# Tuning a minibinder against a bacterial RNA-binding S4 domain-containing protein

Target sequence: MRLDVFLKASGVIKRRSLANELCDRGLVSVNGAKGKAGRVLKEGDIVDVKVGMYKYKLEVLSLPERKVNRLTEENFRILEKSVEKVDG

Starting binder: QSPADVLDEVVDQLSDEEQDQVYNALKAEVEKAKADPKLREALIKKAAKYEGGENLIDGILDLMAETKGGLVSFAEKNGLSQIVIDAFKSLQ

Computed backbone of the complex, before any changes:
Amino acid sequence: MRLDVFLKASGVIKRRSLANELCDRGLVSVNGAKGKAGRVLKEGDIVDVKVGMYKYKLEVLSLPERKVNRLTEENFRILEKSVEKVDG
Amino acid sequence: QSPADVLDEVVDQLSDEEQDQVYNALKAEVEKAKADPKLREALIKKAAKYEGGENLIDGILDLMAETKGGLVSFAEKNGLSQIVIDAFKSLQ
Repeated sequence: MRLDVFLKASGVIKRRSLANELCDRGLVSVNGAKGKAGRVLKEGDIVDVKVGMYKYKLEVLSLPERKVNRLTEENFRILEKSVEKVDG
Repeated sequence: QSPADVLDEVVDQLSDEEQDQVYNALKAEVEKAKADPKLREALIKKAAKYEGGENLIDGILDLMAETKGGLVSFAEKNGLSQIVIDAFKSLQ
């Protein structure tokens, strides 16, 4: 599953276009490295994402073989969710 | 139905390379619009309704949709998949 698809399917990012843009801006990392939107994720990957005022740390658990519109608690886990202080 | 909704319905049918081509072309249009003060203002106004202004790609789609054939012309100019071209034709 592509990183940008995962971010949308998890519900953390509502639009595929926004997930792609955040990856390009360097606001998404996978295992501490800049996450390219087309990177294929695997079980155990740690995804960090900054969007708006929020910062999420996600763990990839299992990924479906078929396309799905929404992932469930079987597929990923939110390890951290915090509010990051930015302008405004 | 917004241009972004139509694109989201079809983009997963594309190869990974074709998906990247779509988003890269859209990001290039965003950068062109940001460099022109009048287009930048119009883009920001369109984007304000998406993710608190964070989603400039969806904003640029709405901006191009204001011109007759704008989305189709964009897709053809960038050599995007016929699937995308046909989806944009359904809006226009």

The structures and binding outcomes here are all computed predictions, with no measurements behind them.

## Trial 1: Ile57 to Asn

The binder's Ile57, in helix 4, packs against the target's Ser17 and Glu21. Is Asn likely to make the binder stickier?

Result: No, likely about unchanged, so the starting binder remains the parent sequence. Asn hydrogen-bonds to the Ser17 backbone and, through its own backbone, to Glu21, perhaps just offsetting the lost packing.

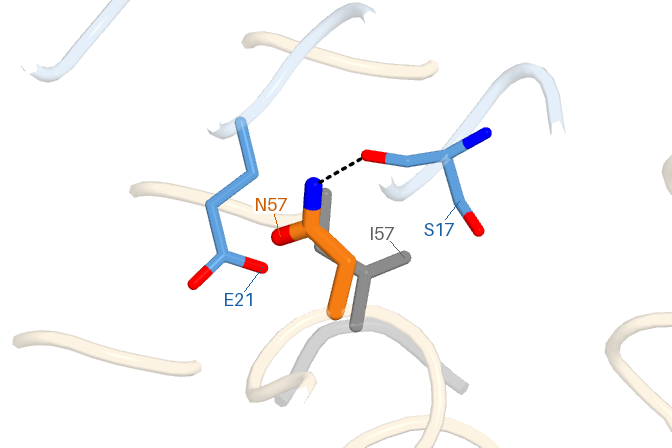
Ile57 to Asn beside Ser17 and Glu21, with the old side chain gray, the new one orange and target residues blue. These views use one predicted model apiece and draw its polar contacts as dashes; the discussion ignores those that don't recur across predictions.

## Trial 2: Asn55 to Phe

The binder's loop residue Asn55 hydrogen-bonds to target Ser17 and rests on Leu18. Does Phe represent an improvement in predicted binding?

Result: No, a large regression. No reliable binding arrangement emerges. Phe cannot supply the side-chain hydrogen bond and may be too bulky.

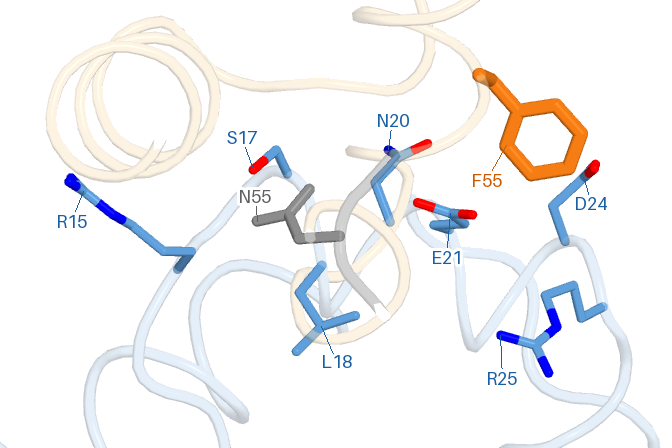
Asn55 to Phe, overlaid on the parent's pose near target Ser17, Leu18 and Glu21.

## Trial 3: Ala42 to Gln

Ala42, in binder helix 3, has no consistent contact with the target. Would swapping in Gln be expected to improve our hit?

Result: No, it is a lateral change. Gln also stays clear of the interface, which probably explains the indifference.

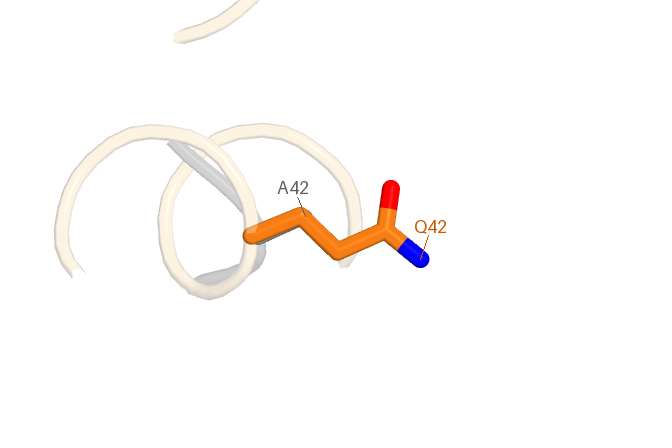
Ala42 to Gln, with no target residue close enough to draw.

## Trial 4: Lys27 to His

Lys27, in binder helix 2, hydrogen-bonds to target Asn20 and both packs and forms a salt bridge with Asp24. Does His give better predicted affinity?

Result: Yes, better affinity, and this becomes the parent sequence. His keeps the hydrogen bond and packing without the salt bridge. A compact polar ring may fit better than a flexible charged chain.

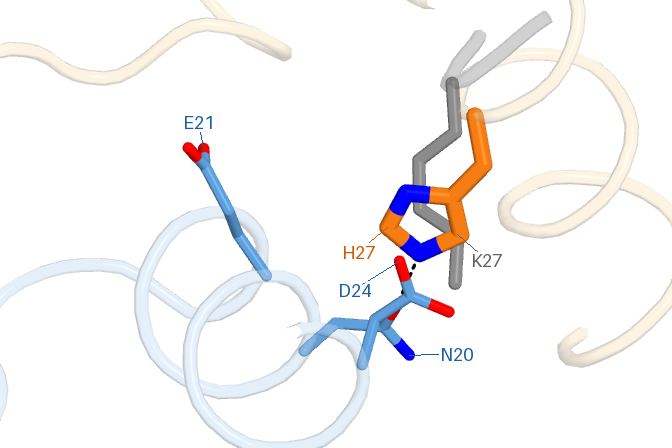
Lys27 to His beside target Asn20, Glu21 and Asp24.

## Trial 5: Ala4 to Lys

Ala4, in binder helix 1, only grazes target Arg15. Is Lys likely to make the binder stickier?

Result: No, likely far less sticky. The complex has no dependable predicted arrangement, possibly because the added positive charge repels Arg15.

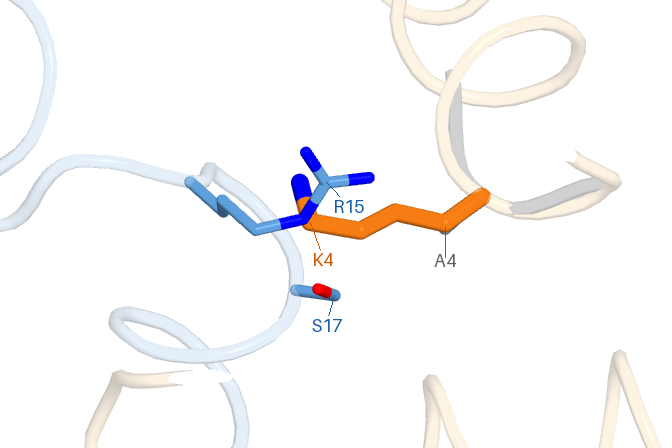
Ala4 to Lys, overlaid on the parent's pose near target Arg15 and Ser17.

## Trial 6: His27 to Tyr

The binder's His27 hydrogen-bonds to target Asn20 and leans on Asp24. Does Tyr represent an improvement in modelled binding?

Result: No, a large regression. Tyr keeps those contacts and adds a hydrogen bond to the Asn20 backbone, so contacts do not explain the loss.

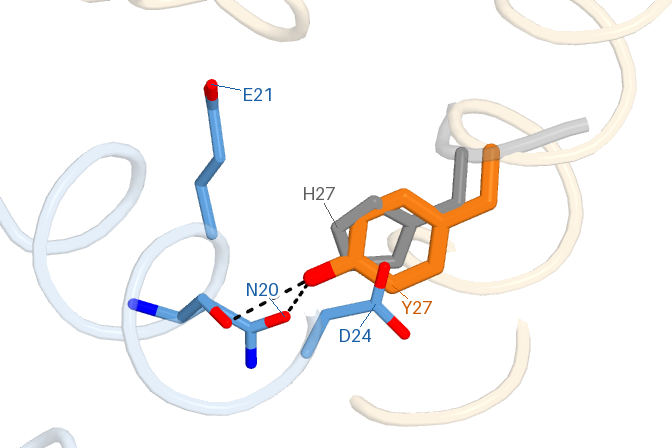
His27 to Tyr beside target Asn20, Glu21 and Asp24.

## Trial 7: Leu56 to Arg

Leu56, in binder helix 4, packs against target Glu21 and hydrogen-bonds to it through the backbone. Would Arg be expected to improve our hit?

Result: No, the move is sideways. Arg keeps these contacts and adds a salt bridge to Glu21, but approaches the target's positive Arg25. Attraction and repulsion may cancel.

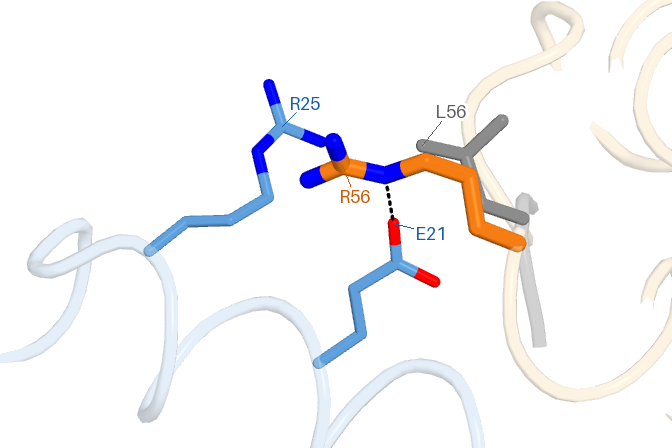
Leu56 to Arg beside target Glu21 and Arg25.

## Trial 8: Asp20 to Arg

Asp20, in binder helix 2, forms a salt bridge with target Arg2. Does Arg give better predicted affinity than the parent sequence has?

Result: No, far poorer affinity. The new Arg finds no steady partner, and binder Asp16 also loses hold of Arg2. Removing that residue's acidic partner is the likely cause.

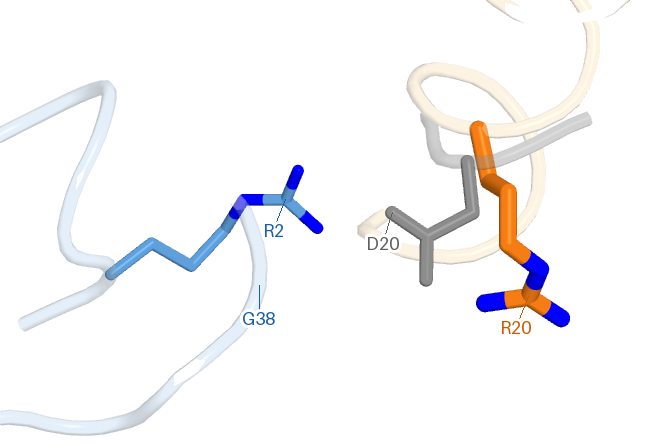
Asp20 to Arg near target Arg2 and Gly38.

## Trial 9: Asp8 to Trp

In the parent sequence, helix 1's Asp8 forms a salt bridge with target Lys8. Is Trp likely to make the binder stickier?

Result: No, likely much less sticky. Trp packs and hydrogen-bonds with target Ser17, but the bridge is gone, as are binder Asp12's bridge to target Lys67 and binder Asp16's contacts with target Arg2. The bulky ring may unsettle this charged region.

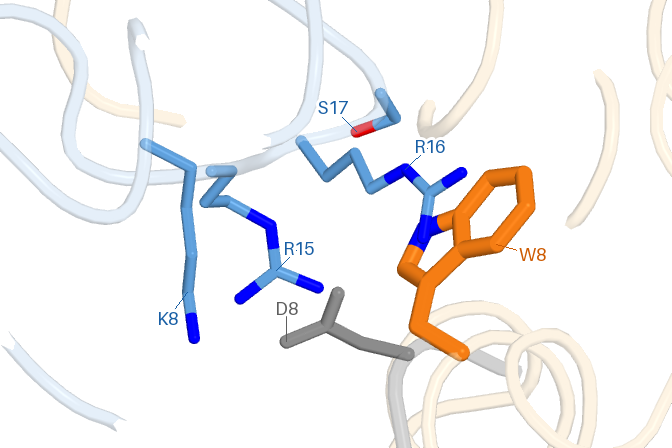
Asp8 to Trp among target Lys8, Arg15, Arg16 and Ser17.

## Trial 10: Asp20 to Ile

The binder's Asp20 pairs its charge with target Arg2. Does hydrophobic Ile represent an improvement in predicted binding?

Result: No, a large regression, with no trustworthy placement of the binder. Since neutral Ile and positive Arg both do badly, the acid itself probably matters.

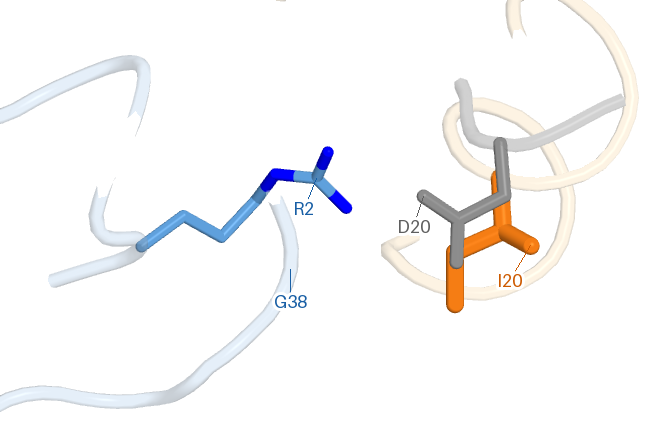
Asp20 to Ile near target Arg2 and Gly38.

## Trial 11: Asp16 to Glu

Asp16, in binder helix 2, packs against target Arg2 and hydrogen-bonds to it through the backbone. Would Glu be expected to improve our hit?

Result: No, a setback. Glu keeps the packing and forms a salt bridge with Arg2, but the backbone hydrogen bond disappears. The shorter acid may allow a closer fit.

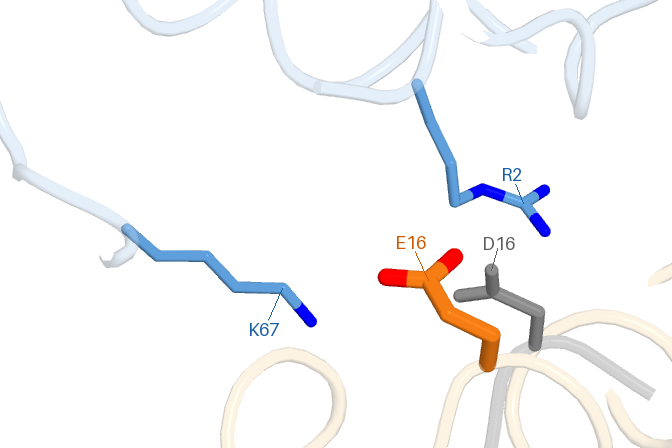
Asp16 to Glu near target Arg2 and Lys67.

## Trial 12: Tyr23 to His

Tyr23, in binder helix 2, lies against target Arg16 and Asn20. Does His give better computed affinity?

Result: No, far poorer affinity. The binder finds no convincing position, perhaps because the smaller ring covers too little of this surface.

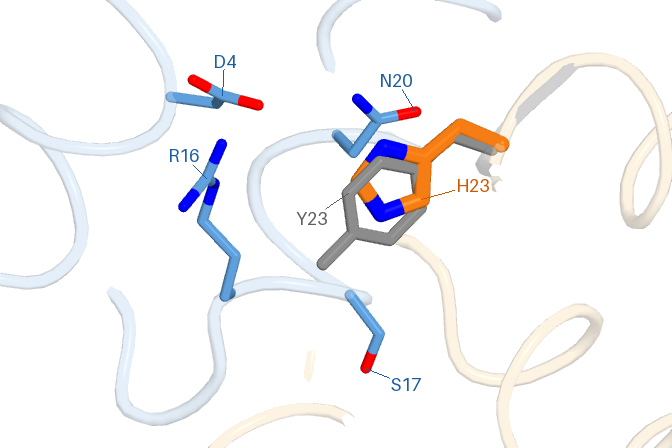
Tyr23 to His, overlaid on the parent's pose near target Arg16, Ser17 and Asn20.

## Trial 13: Ile57 to Ser

The binder's Ile57 packs against target Ser17 and Glu21, with a backbone hydrogen bond to the latter. Is Ser likely to make the binder stickier?

Result: Yes, likely stickier, and Ser57 joins His27 in the parent sequence. Both its backbone and its hydroxyl bond to Glu21, and binder His27 now packs there too. Since Asn made little difference, a small hydroxyl seems to matter more than polarity alone.

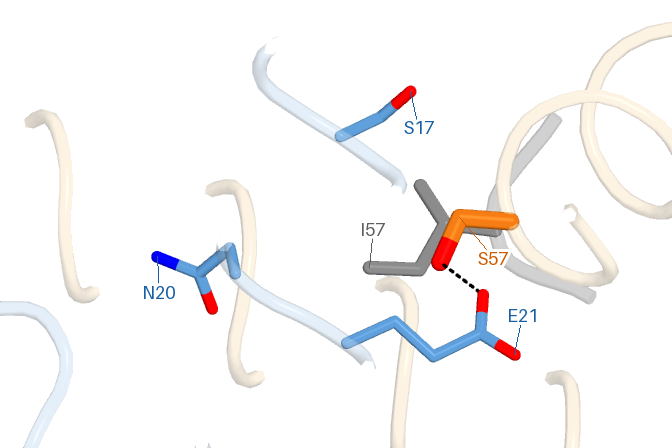
Ile57 to Ser beside target Ser17, Asn20 and Glu21.

## Trial 14: Tyr23 to Gln

The binder's Tyr23 now covers target Arg16, Ser17 and Asn20. Does Gln represent an improvement in predicted binding?

Result: No, a large regression. As with His, no reliable complex emerges, suggesting that smaller polar groups cannot replace Tyr's broad face.

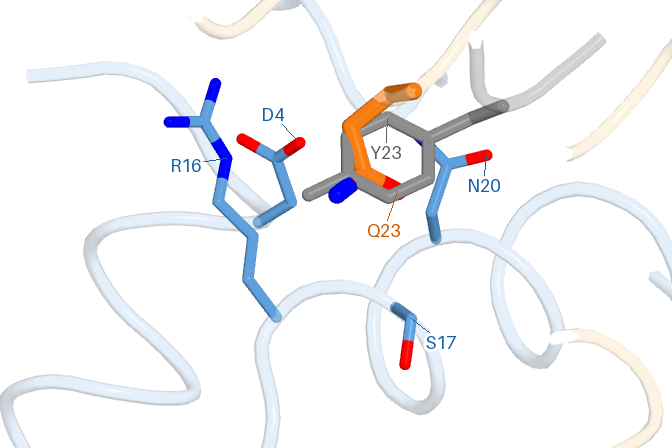
Tyr23 to Gln near target Arg16, Ser17 and Asn20.

## Trial 15: Glu51 to Thr

The binder's loop residue Glu51 rests against target Leu18. Would Thr be expected to improve our hit?

Result: No, a major setback. Thr still touches Leu18, but binder Glu54 loses its packing against target Leu18 and Gly52. Glu's reach, or its charge near target Lys14 and Arg15, may help seat the loop.

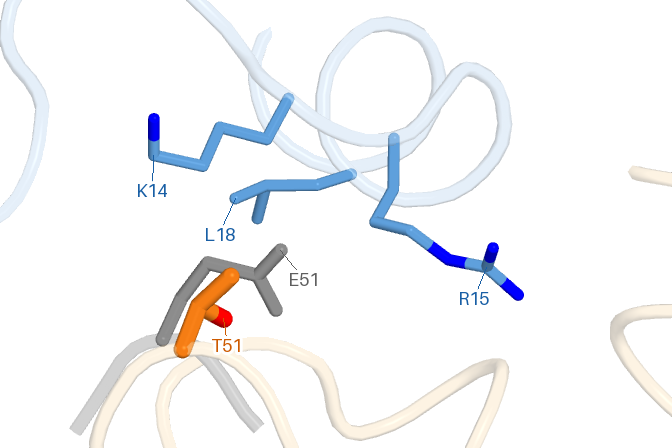
Glu51 to Thr beside target Lys14, Arg15 and Leu18.

## Trial 16: Tyr23 to Trp

The binder's Tyr23 spans target Arg16, Ser17 and Asn20. Does Trp give better predicted affinity?

Result: No, poorer affinity, though the drop is smaller than with His or Gln. Trp packs against the same residues, so a large aromatic seems useful, with Tyr's shape perhaps fitting best.

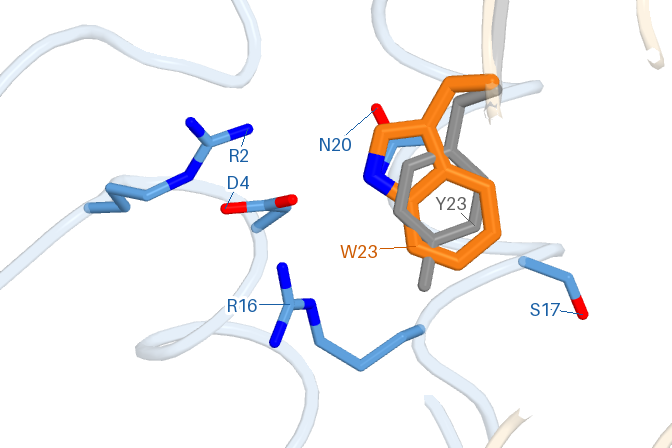
Tyr23 to Trp near target Arg16, Ser17 and Asn20.

## Trial 17: Glu51 to Arg

The binder's Glu51 packs against target Leu18. Is Arg likely to make the binder stickier?

Result: No, likely far less sticky. Arg leaves Leu18 and puts positive charge near target Lys14, while binder Glu54 again loses its packing. Together with Thr, this suggests the loop needs an acid here.

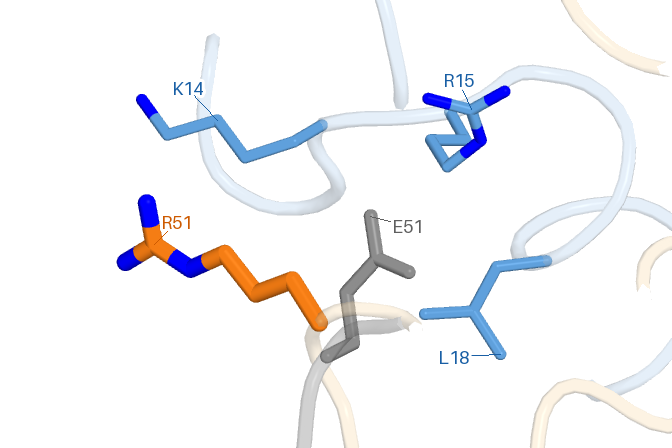
Glu51 to Arg beside target Lys14, Arg15 and Leu18.

## Trial 18: Asp58 to Ala

Asp58, in binder helix 4, forms a salt bridge with target Arg15 and a hydrogen bond with Ser17. Does Ala represent an improvement in modelled binding?

Result: Yes, an improvement, and Ala58 is kept. It merely brushes Ser17, but binder Tyr50 now packs against Arg15, and binder Asp8 gains packing and a hydrogen bond to the backbone of target Arg16. The smaller side chain may let these residues settle closer.

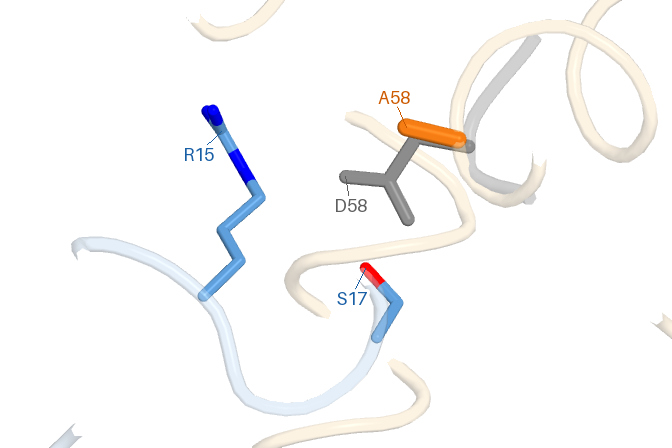
Asp58 to Ala beside target Arg15 and Ser17.

## The resulting design

The best design combines Lys27 to His, Ile57 to Ser and Asp58 to Ala. It is predicted to bind far better than the starting binder, with a confidently modelled interface.

Final binder: QSPADVLDEVVDQLSDEEQDQVYNALHAEVEKAKADPKLREALIKKAAKYEGGENLSAGILDLMAETKGGLVSFAEKNGLSQIVIDAFKSLQ

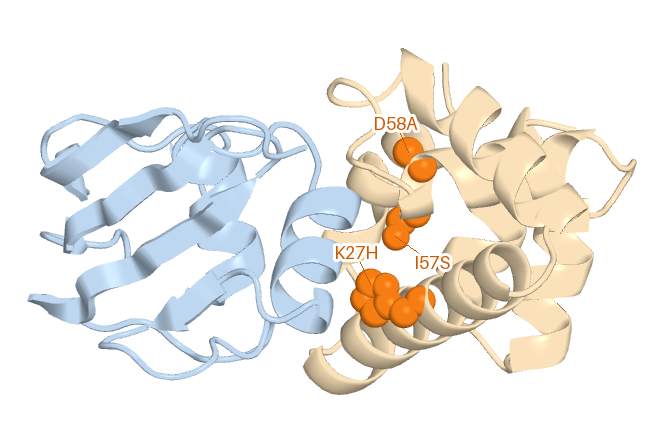
The final complex, with the target pale blue, the binder pale orange and the substituted side chains as orange spheres.

## What this target wants

The predictions favor acids facing the target's basic residues. Binder Asp5 and Glu51 pair with target Arg15, Asp8 with Lys8, Asp12 with Arg16 and Lys67, and Asp16 and Asp20 with Arg2, though Asp5 and Asp12 are untested by substitution.

Along the target helix from Arg16 to Asp24, they favor close fit: binder Tyr23 across Arg16, Ser17 and Asn20, His27 at Asn20 and Asp24, Asn55 bonded to Ser17, and Ser57 bonded to Glu21. Small Ala suits binder position 58, while positions 42 and 56 tolerate the substitutions tried.

They disfavor positive charge at binder positions 4, 20 and 51, losing the acid at 8, 20 or 51, lengthening it at 16, large aromatics at 8, 27 and 55, and every replacement tried for Tyr23. A salt bridge alone is a poor guide, since the gains at 27 and 58 each come with giving one up.